Interviewer: A phenylalanine at the end of a helix, just ahead of a proline-rich loop, marks this site on a DUF2470 domain-containing protein from an unclassified Deinococcus. The binder is a nanobody, numbered sequentially along its chain.

The target sequence is: MTTLPHLSAEEAAAIIDHVNEDHPAELLLLARAFTPAPTPDAAAVTALYPDGLDLQVTHAAGQDTYRVPFTTTDVPPKGRLRATVAAARAQLNEQP

The starting nanobody is: EVQLVESGGGLVQAGGSLRLSCVASGITLSDLLLAWYRQPPGNERDWVATIGNDITLYADSVKGRFTVSRDNAKNTLYLQMNSLEPEDTATYYCWDPRYRIWGQGTLVTVSS

A model of the two together, with the target as the first chain:
């Protein structure tokens, strides 16, 4: 398995700062769709990788960190997160 | 009726290998994300590996030793475990995020 093209430390930090400040509702969608966290109350990105991210999820029992892969890596890094949020939203609308 | 059934666990000596399977019935396994977790005796469930559309992710403790894969035709998720260590002893579960369901688990015991 080959590693994907790198994501510079500066790019990662900028994306993390932006999404944590400006997109907390979307991060909560990721926690609800793609982590087993019970009834998540909030979520924040704590690390960003070329193929995914670490999501710190706050819930009634405390905080846990989960690794969430991007649903595609065929686009530049900002698009990967956007695609993953879109997939989360779609899945939550489909849940039985 | 909707089930995930893990199998392939057992007793193995350190350094050995096992391949776990997770077969879904009543549903088609998610084509977005599927995961393996494990629960060591007396502990909480820990994340092991996730397979997505084009990528796989592994916990640091298993990276290089475990490989996750899927066979969509058989509606099955696999975990190939090589170079097993006693610390890998746990009940292994597959998890489908779309239905938020767990299987019954399959016990892996690694003797030193």
């Amino acid at each position: 398995m080959t590693t994907l093209p790198h994501l510079s430390a500066e790019e990662a930090a900028a994306i993390i700062d932006h999404v944590n400040e400006d997109h907390p509702a979307e991060l909560l969608l990721l926690a609800r769709a793609f982590t087993p966290a019970p009834t998540p109350d909030a979520a924040a990105v704590t690390a960003l990788y070329p193929d995914g991210l670490d999501l710190q999820v706050t819930h009634a029992a405390g905080q846990d960190t989960y690794r969430v892969p991007f649903t595609t890596t065929d686009v530049p890094p900002k698009g990967r997160l956007r695609a993953t949020v879109a997939a989360a939203r779609a899945q939550l609308n489909e849940q039985p | 009726e909707v089930q995930l059934v893990e199998s392939g666990g057992g007793l193995v000596q350190a350094g050995g290998s096992l391949r776990l399977s997770c077969v879904a019935s009543g549903i088609t396994l998610s084509d977005l994300l599927l995961a393996w977790y494990r629960q060591p005796p007396g502990n909480e469930r820990d994340w092991v590996a996730t397979i997505g559309n084009d990528i796989t992710l592994y916990a640091d403790s298993v990276k290089g030793r475990f490989t996750v894969s899927r066979d969509n035709a058989k509606n099955t998720l696999y975990l190939q475990m090589n170079s097993l260590e006693p610390e890998d002893t746990a009940t292994y579960y597959c998890w489908d995020p779309r239905y938020r369901i767990w299987g019954q688990g399959t016990l892996v015991t690694v003797s030193s």

How do they meet?

Designer: That phenylalanine, target F34, lies against binder L33 and P97. CDR3 covers the adjoining target loop around P36, while CDR2 rests on a strand carrying target R67 and P69. All structures and outcomes here come from computation, not measurement. Each candidate is compared with the parent sequence, meaning the best design so far.

Interviewer: What happens with binder edits L57->P, W95->F and R98->K?

Designer: Predicted affinity rises, and this becomes the parent sequence. In CDR2, P57 keeps target P69 but gives up D51 and R67. In CDR3, the smaller F95 stays on target T35 and P36 and leaves F34. K98 still touches target Q91 and adds a backbone hydrogen bond to Q95, while binder P97 loses its own to Q91. No single edit can take the credit.

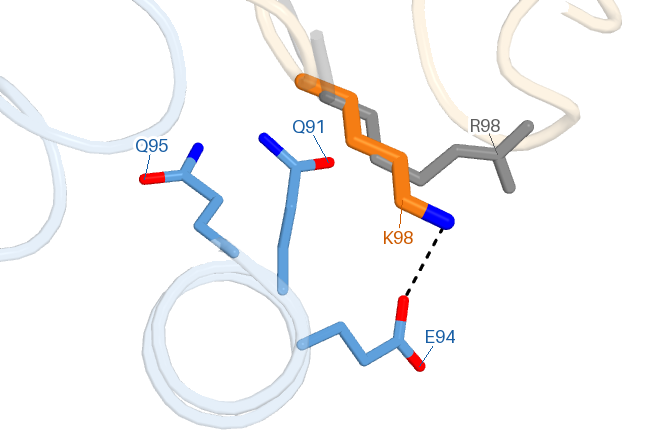
R98->K near target Q91, E94 and Q95, with the old side chain gray, the new one orange and target residues blue. In every panel, a dashed line is a polar contact in that particular model; only those that persist from model to model count as bonds in the text.

Interviewer: And K98->D alone?

Designer: It is expected to hurt badly. The lysine lies along target Q91 and bonds to Q95 through the backbone, but with aspartate the binder finds no reliable placement. A short, acidic side chain may be a poor fit near target E94.

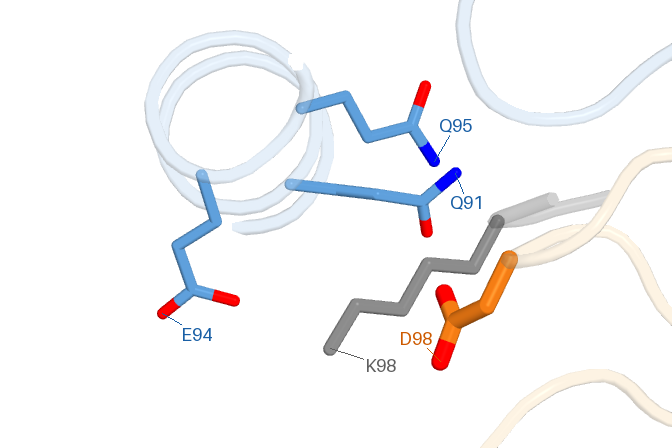
K98->D beside target Q91, E94 and Q95.

Interviewer: What about G52->M in CDR2?

Designer: This candidate is predicted to bind more tightly, so M52 is carried forward. Glycine makes no lasting contact, whereas methionine reaches target F34, P69 and T71, probably filling unused space with a flexible, nonpolar chain. Nearby, binder N53 gains a hydrogen bond to the target T71 backbone, and binder D54 is no longer close to the like-charged target D74.

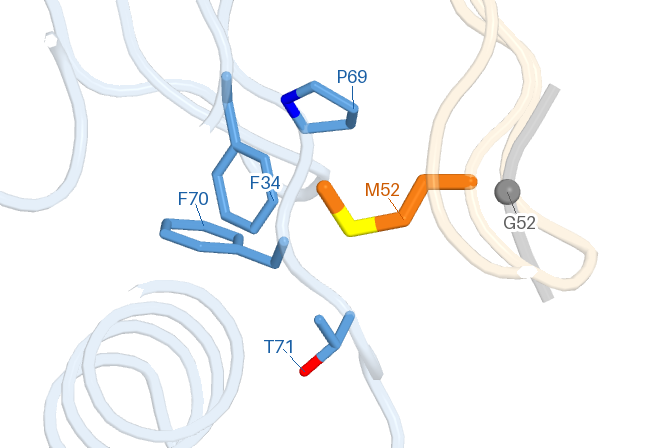
G52->M among target F34, P69, F70 and T71.

Interviewer: How do L32->F, P57->F and F95->I fare?

Designer: Predicted affinity increases, and all three enter the parent sequence. In CDR1, F32 extends the leucine's contact with target F34 to Q91. F57 lies against target D51 and P69, trading away R67, and I95 touches only target P36.

The framework engages differently too. Binder Y37 moves from target P36 to Y66 and hydrogen-bonds to the R67 backbone, and binder R45 forms a salt bridge with target D64. These gains may outweigh losses such as binder N53's hydrogen bond.

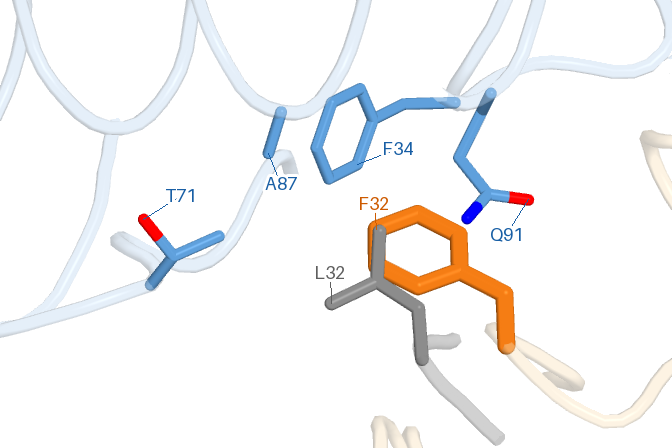
L32->F with target F34, T71, A87 and Q91.

Interviewer: Suppose we take F32->L, I95->F and R100->G.

Designer: Predicted affinity falls sharply. L32 no longer reaches target Q91, F95 regains target T35, and glycine removes the hydrogen bond from binder R100 in CDR3 to the target R32 backbone. The binder shifts, losing the framework salt bridge and Y37's hydrogen bond. That could reflect the two reversions, the missing arginine, or both.

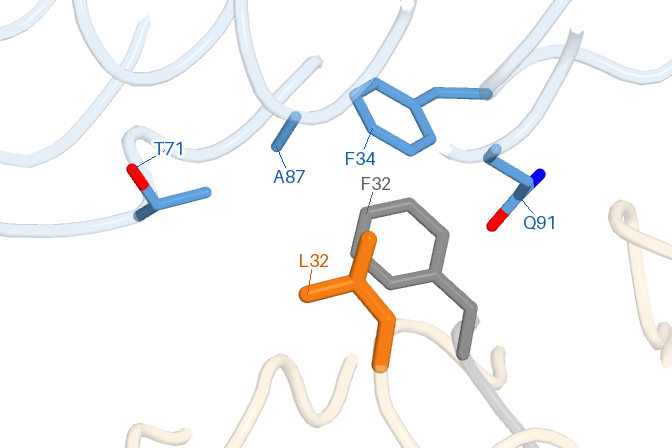
F32->L with target F34, T71, A87 and Q91.

Interviewer: What do T50->L, F57->A and P97->I do?

Designer: They are expected to reduce affinity greatly. L50 in CDR2 settles against target R67 and P69, and I97 adds target P36, but alanine at 57 loses D51 and P69. The same framework salt bridge and hydrogen bond disappear. The added nonpolar contact apparently cannot compensate.

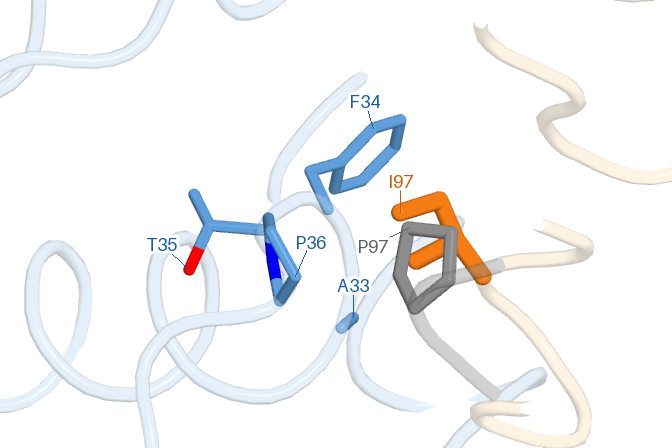
P97->I beside target A33, F34, T35 and P36.

Interviewer: And F32->T, F57->V and R100->F?

Designer: This candidate is predicted to bind far more weakly, with no dependable binding position. It removes the rings facing target F34 and P69, along with the arginine that bonds to target R32. Any of these losses could contribute.

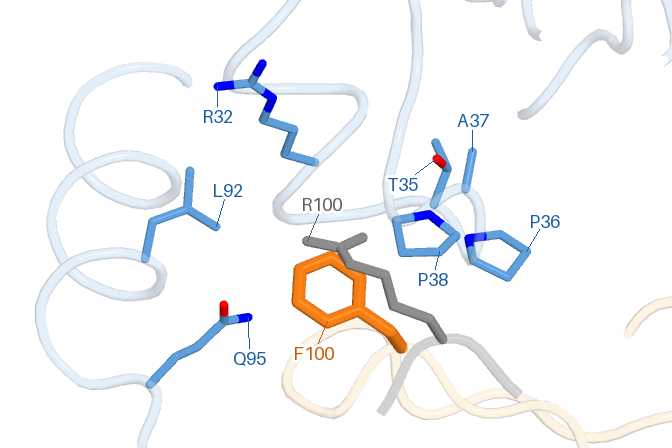
R100->F near target R32, P36, A37 and P38.

Interviewer: Within CDR3, what about P97->Q, K98->R and R100->K?

Designer: Predicted affinity decreases. Q97 exchanges target F34 for P36, and R98 leaves target Q95 and merely grazes Q91. K100 actually adds hydrogen bonds, reaching the target backbone at T35 and A37 as well as R32. Losing proline's rigidity or its contact with F34 may cost more than those bonds return.

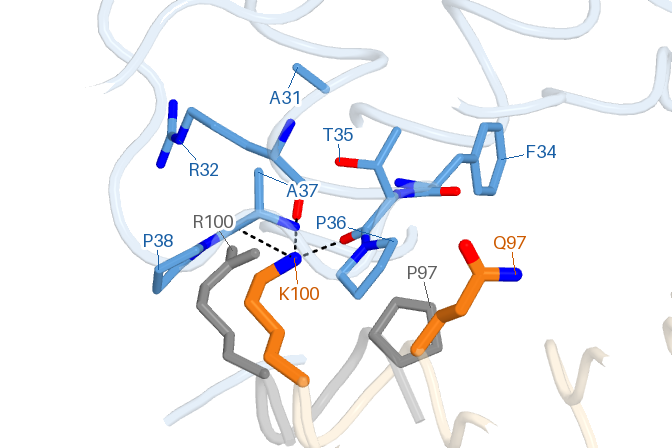
R100->K and P97->Q along target R32, F34 and the T35 to P38 loop.

Interviewer: How about L34->A, P97->L and K98->D?

Designer: Predicted affinity drops steeply, and the complex has no trustworthy arrangement. Binder L34 in CDR1 has no stable target contact to lose, while P97 normally meets target F34 and T35. Since K98->D has a similar effect alone on an earlier parent sequence, we learn little about the other edits.

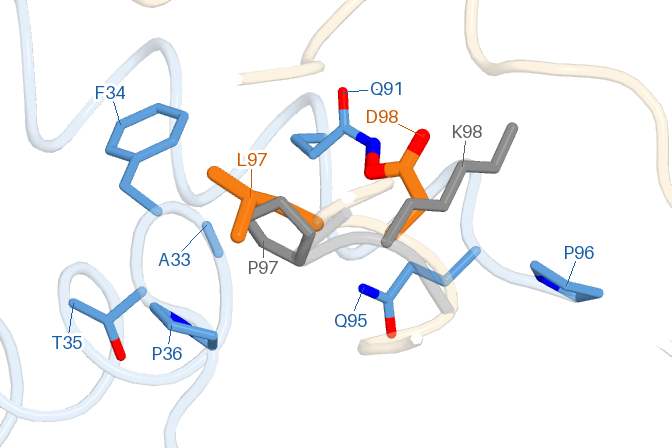
P97->L and K98->D near target F34, T35, Q91 and Q95.

Interviewer: What does R100->Y do by itself?

Designer: Predicted affinity is essentially unchanged, so the parent sequence keeps arginine. Tyrosine preserves the hydrogen bond to the target R32 backbone and lays its ring against P36, A37 and P38. This suggests that positive charge is dispensable here, although the added contact brings no clear gain.

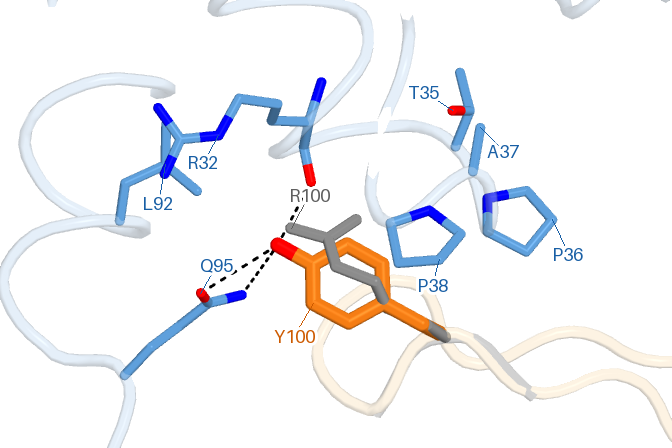
R100->Y near target R32, P36, A37 and P38.

Interviewer: And L33->I, T50->I and F57->G?

Designer: These are expected to hurt severely, and the binder's placement becomes uncertain. In the parent sequence, L33 in CDR1 spans target F34 and P69, T50 brushes P69, and F57 rests on it. All three edits alter that one patch, so their effects cannot be separated.

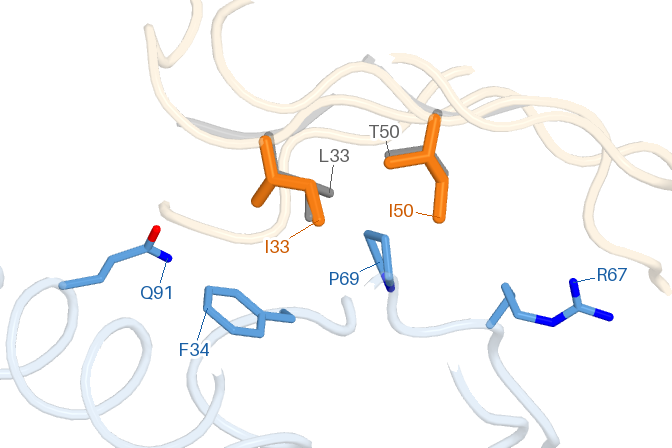
L33->I and T50->I near target F34, R67 and P69.

Interviewer: What comes of F57->Y?

Designer: It is expected neither to help nor to hurt, and F57 stays. Tyrosine keeps the contacts with target D51 and P69 and adds a hydrogen bond to the F70 backbone. A hydroxyl must give up water to form such a bond, which may explain the even trade.

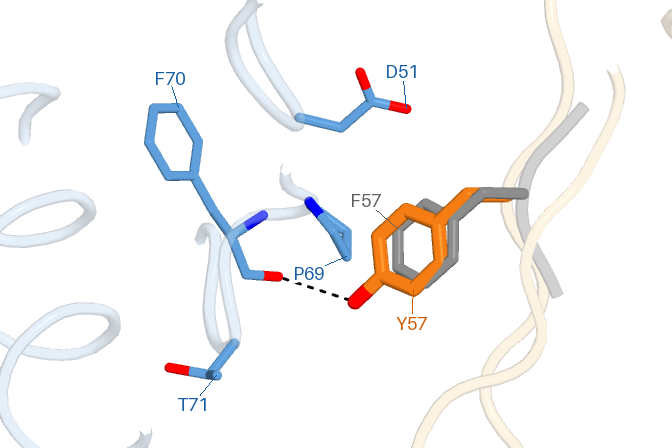
F57->Y beside target D51, P69, F70 and T71.

Interviewer: Consider F32->L, M52->G and K98->R.

Designer: Predicted affinity falls a long way, and no convincing complex emerges. Each edit restores a starting residue, removing side chains that touch target F34 and Q91, P69 and T71, and Q95, respectively. Losing methionine plausibly contributes, given its earlier predicted benefit alone.

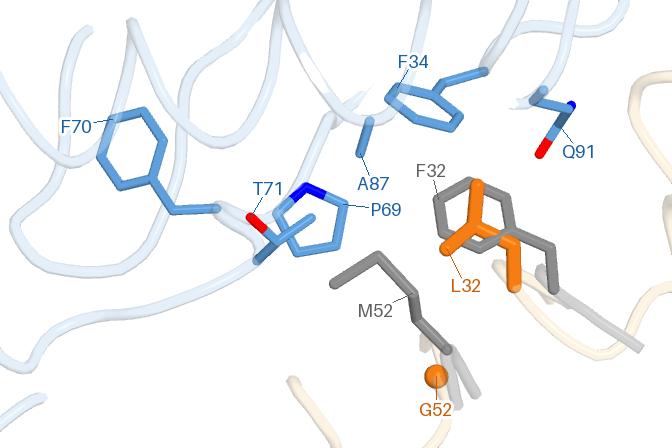
F32->L and M52->G around target F34, P69, T71 and Q91.

Interviewer: What about F32->Y, M52->F and F57->S?

Designer: The candidate is predicted to bind much more weakly. Y32 keeps target Q91 but loses F34, which F52 picks up alongside P69 and T71. S57 only skims target D51 and P69. The new ring at 52 seemingly cannot offset these losses, though it is not necessarily harmful itself.

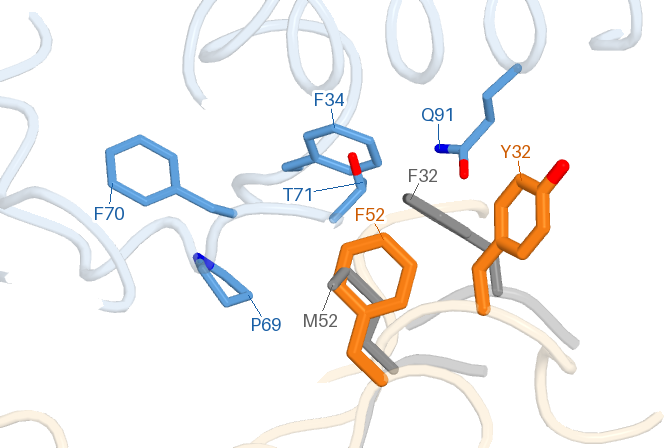
M52->F and F32->Y around target F34, P69, T71 and Q91.

Interviewer: And L33->G on its own?

Designer: It is expected to reduce affinity sharply. Leucine bridges target F34 and P69, and glycine holds neither. Binder T50 makes closer contact with P69, but the edit probably leaves a gap in the nonpolar center of the interface, and may loosen CDR1 too.

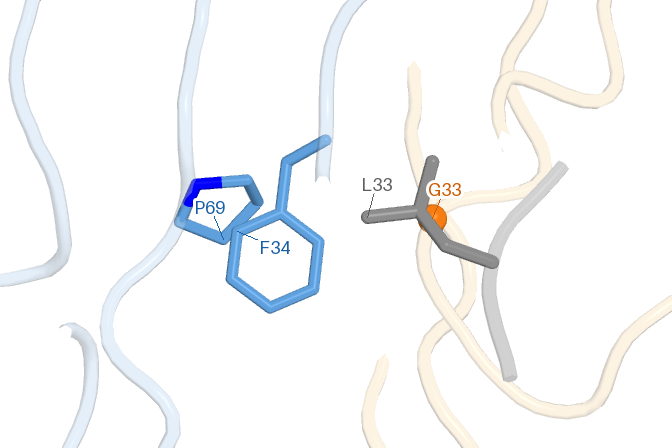
L33->G with target F34 and P69.

Interviewer: How does a candidate with L33->I, K98->Y and R100->H do?

Designer: Its predicted affinity is lower. I33 keeps target F34 but misses P69, and Y98 still touches target Q95. H100 rests on target P36 and P38 without the hydrogen bond to R32. Either the lost bridge or the lost bond could be responsible.

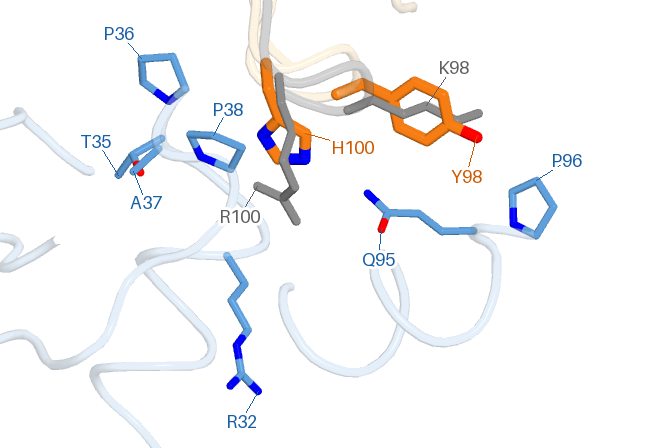
R100->H and K98->Y near target R32, P36, P38 and Q95.

Interviewer: And D31->T, F32->Y and P97->N?

Designer: There is a large decrease in predicted affinity. Position 31 in CDR1 makes no persistent contact either way. N97 gains hydrogen bonds to the target backbone at A33 and T35, but Y32 again loses target F34, and binder L33 slips off target P69. The polar gains appear not to replace that nonpolar contact.

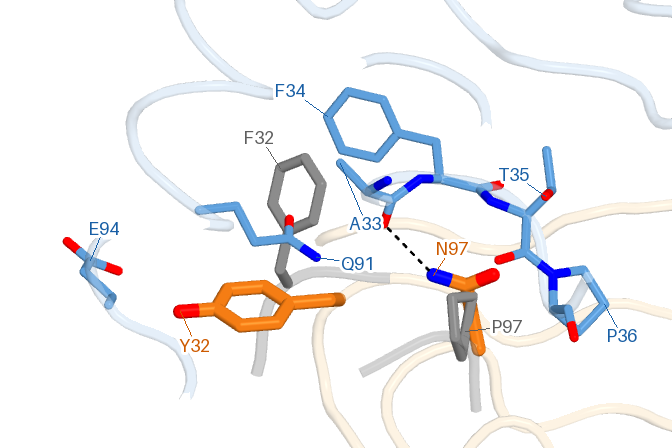
P97->N and F32->Y near target A33, F34, T35 and Q91.

Interviewer: What does F57->L do?

Designer: Predicted affinity falls. Leucine touches the same target residues, D51 and P69, while binder F32 loses target Q91 and binder K98 gains it, along with a backbone hydrogen bond to target Q95. These contacts do not clearly explain the decline, though a flat ring may fit against proline better.

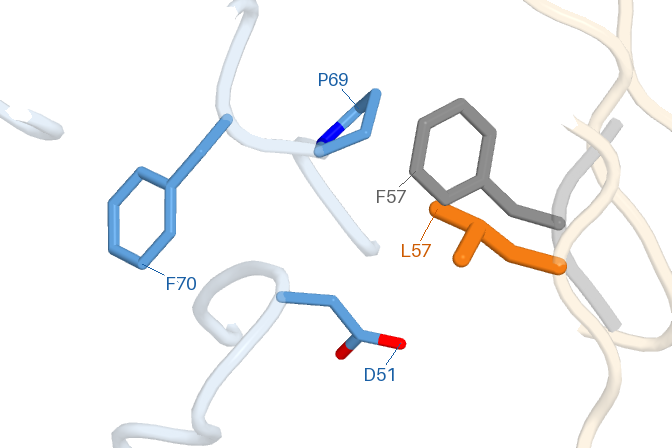
F57->L beside target D51, P69 and F70.

Interviewer: Which design comes out best overall?

Designer: The parent sequence carrying L32->F, G52->M, L57->F, W95->I and R98->K relative to the start. It is predicted to bind far more tightly than the starting nanobody, with a confidently modelled interface.

Its sequence is: EVQLVESGGGLVQAGGSLRLSCVASGITLSDFLLAWYRQPPGNERDWVATIMNDITFYADSVKGRFTVSRDNAKNTLYLQMNSLEPEDTATYYCIDPKYRIWGQGTLVTVSS

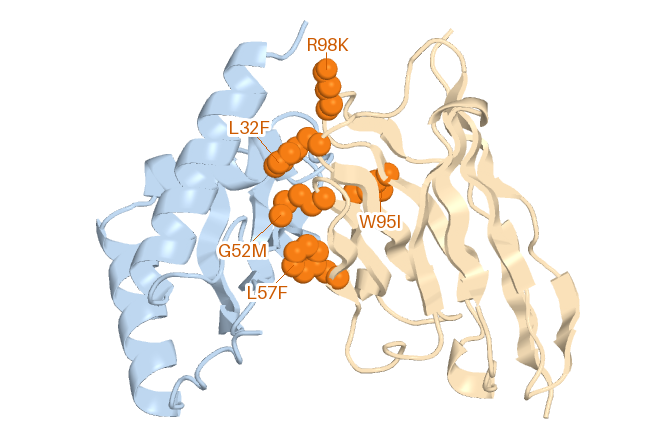
The final complex, with the target pale blue, the binder pale orange and side chains that differ from the start as orange spheres.

Interviewer: So what does this target want from a binder?

Designer: The predictions favor nonpolar cover over target F34 and P69. Single edits support leucine at binder 33 bridging them, methionine at 52 reaching P69 and T71, and an aromatic ring, phenylalanine or tyrosine, at 57. At binder 100, arginine or tyrosine can hydrogen-bond to the target R32 backbone.

Binder F32, I95 and P97 complete the surface against target F34 and P36, though their support comes only from grouped edits. K98 meets target Q95, and framework Y37, R45, W47 and W102 hold the target strand from D64 to R67 and nearby P36.

The predictions argue against glycine at binder 33, aspartate at 98 and smaller side chains at 57. They also give no reason to trade the central nonpolar contacts for extra hydrogen bonds.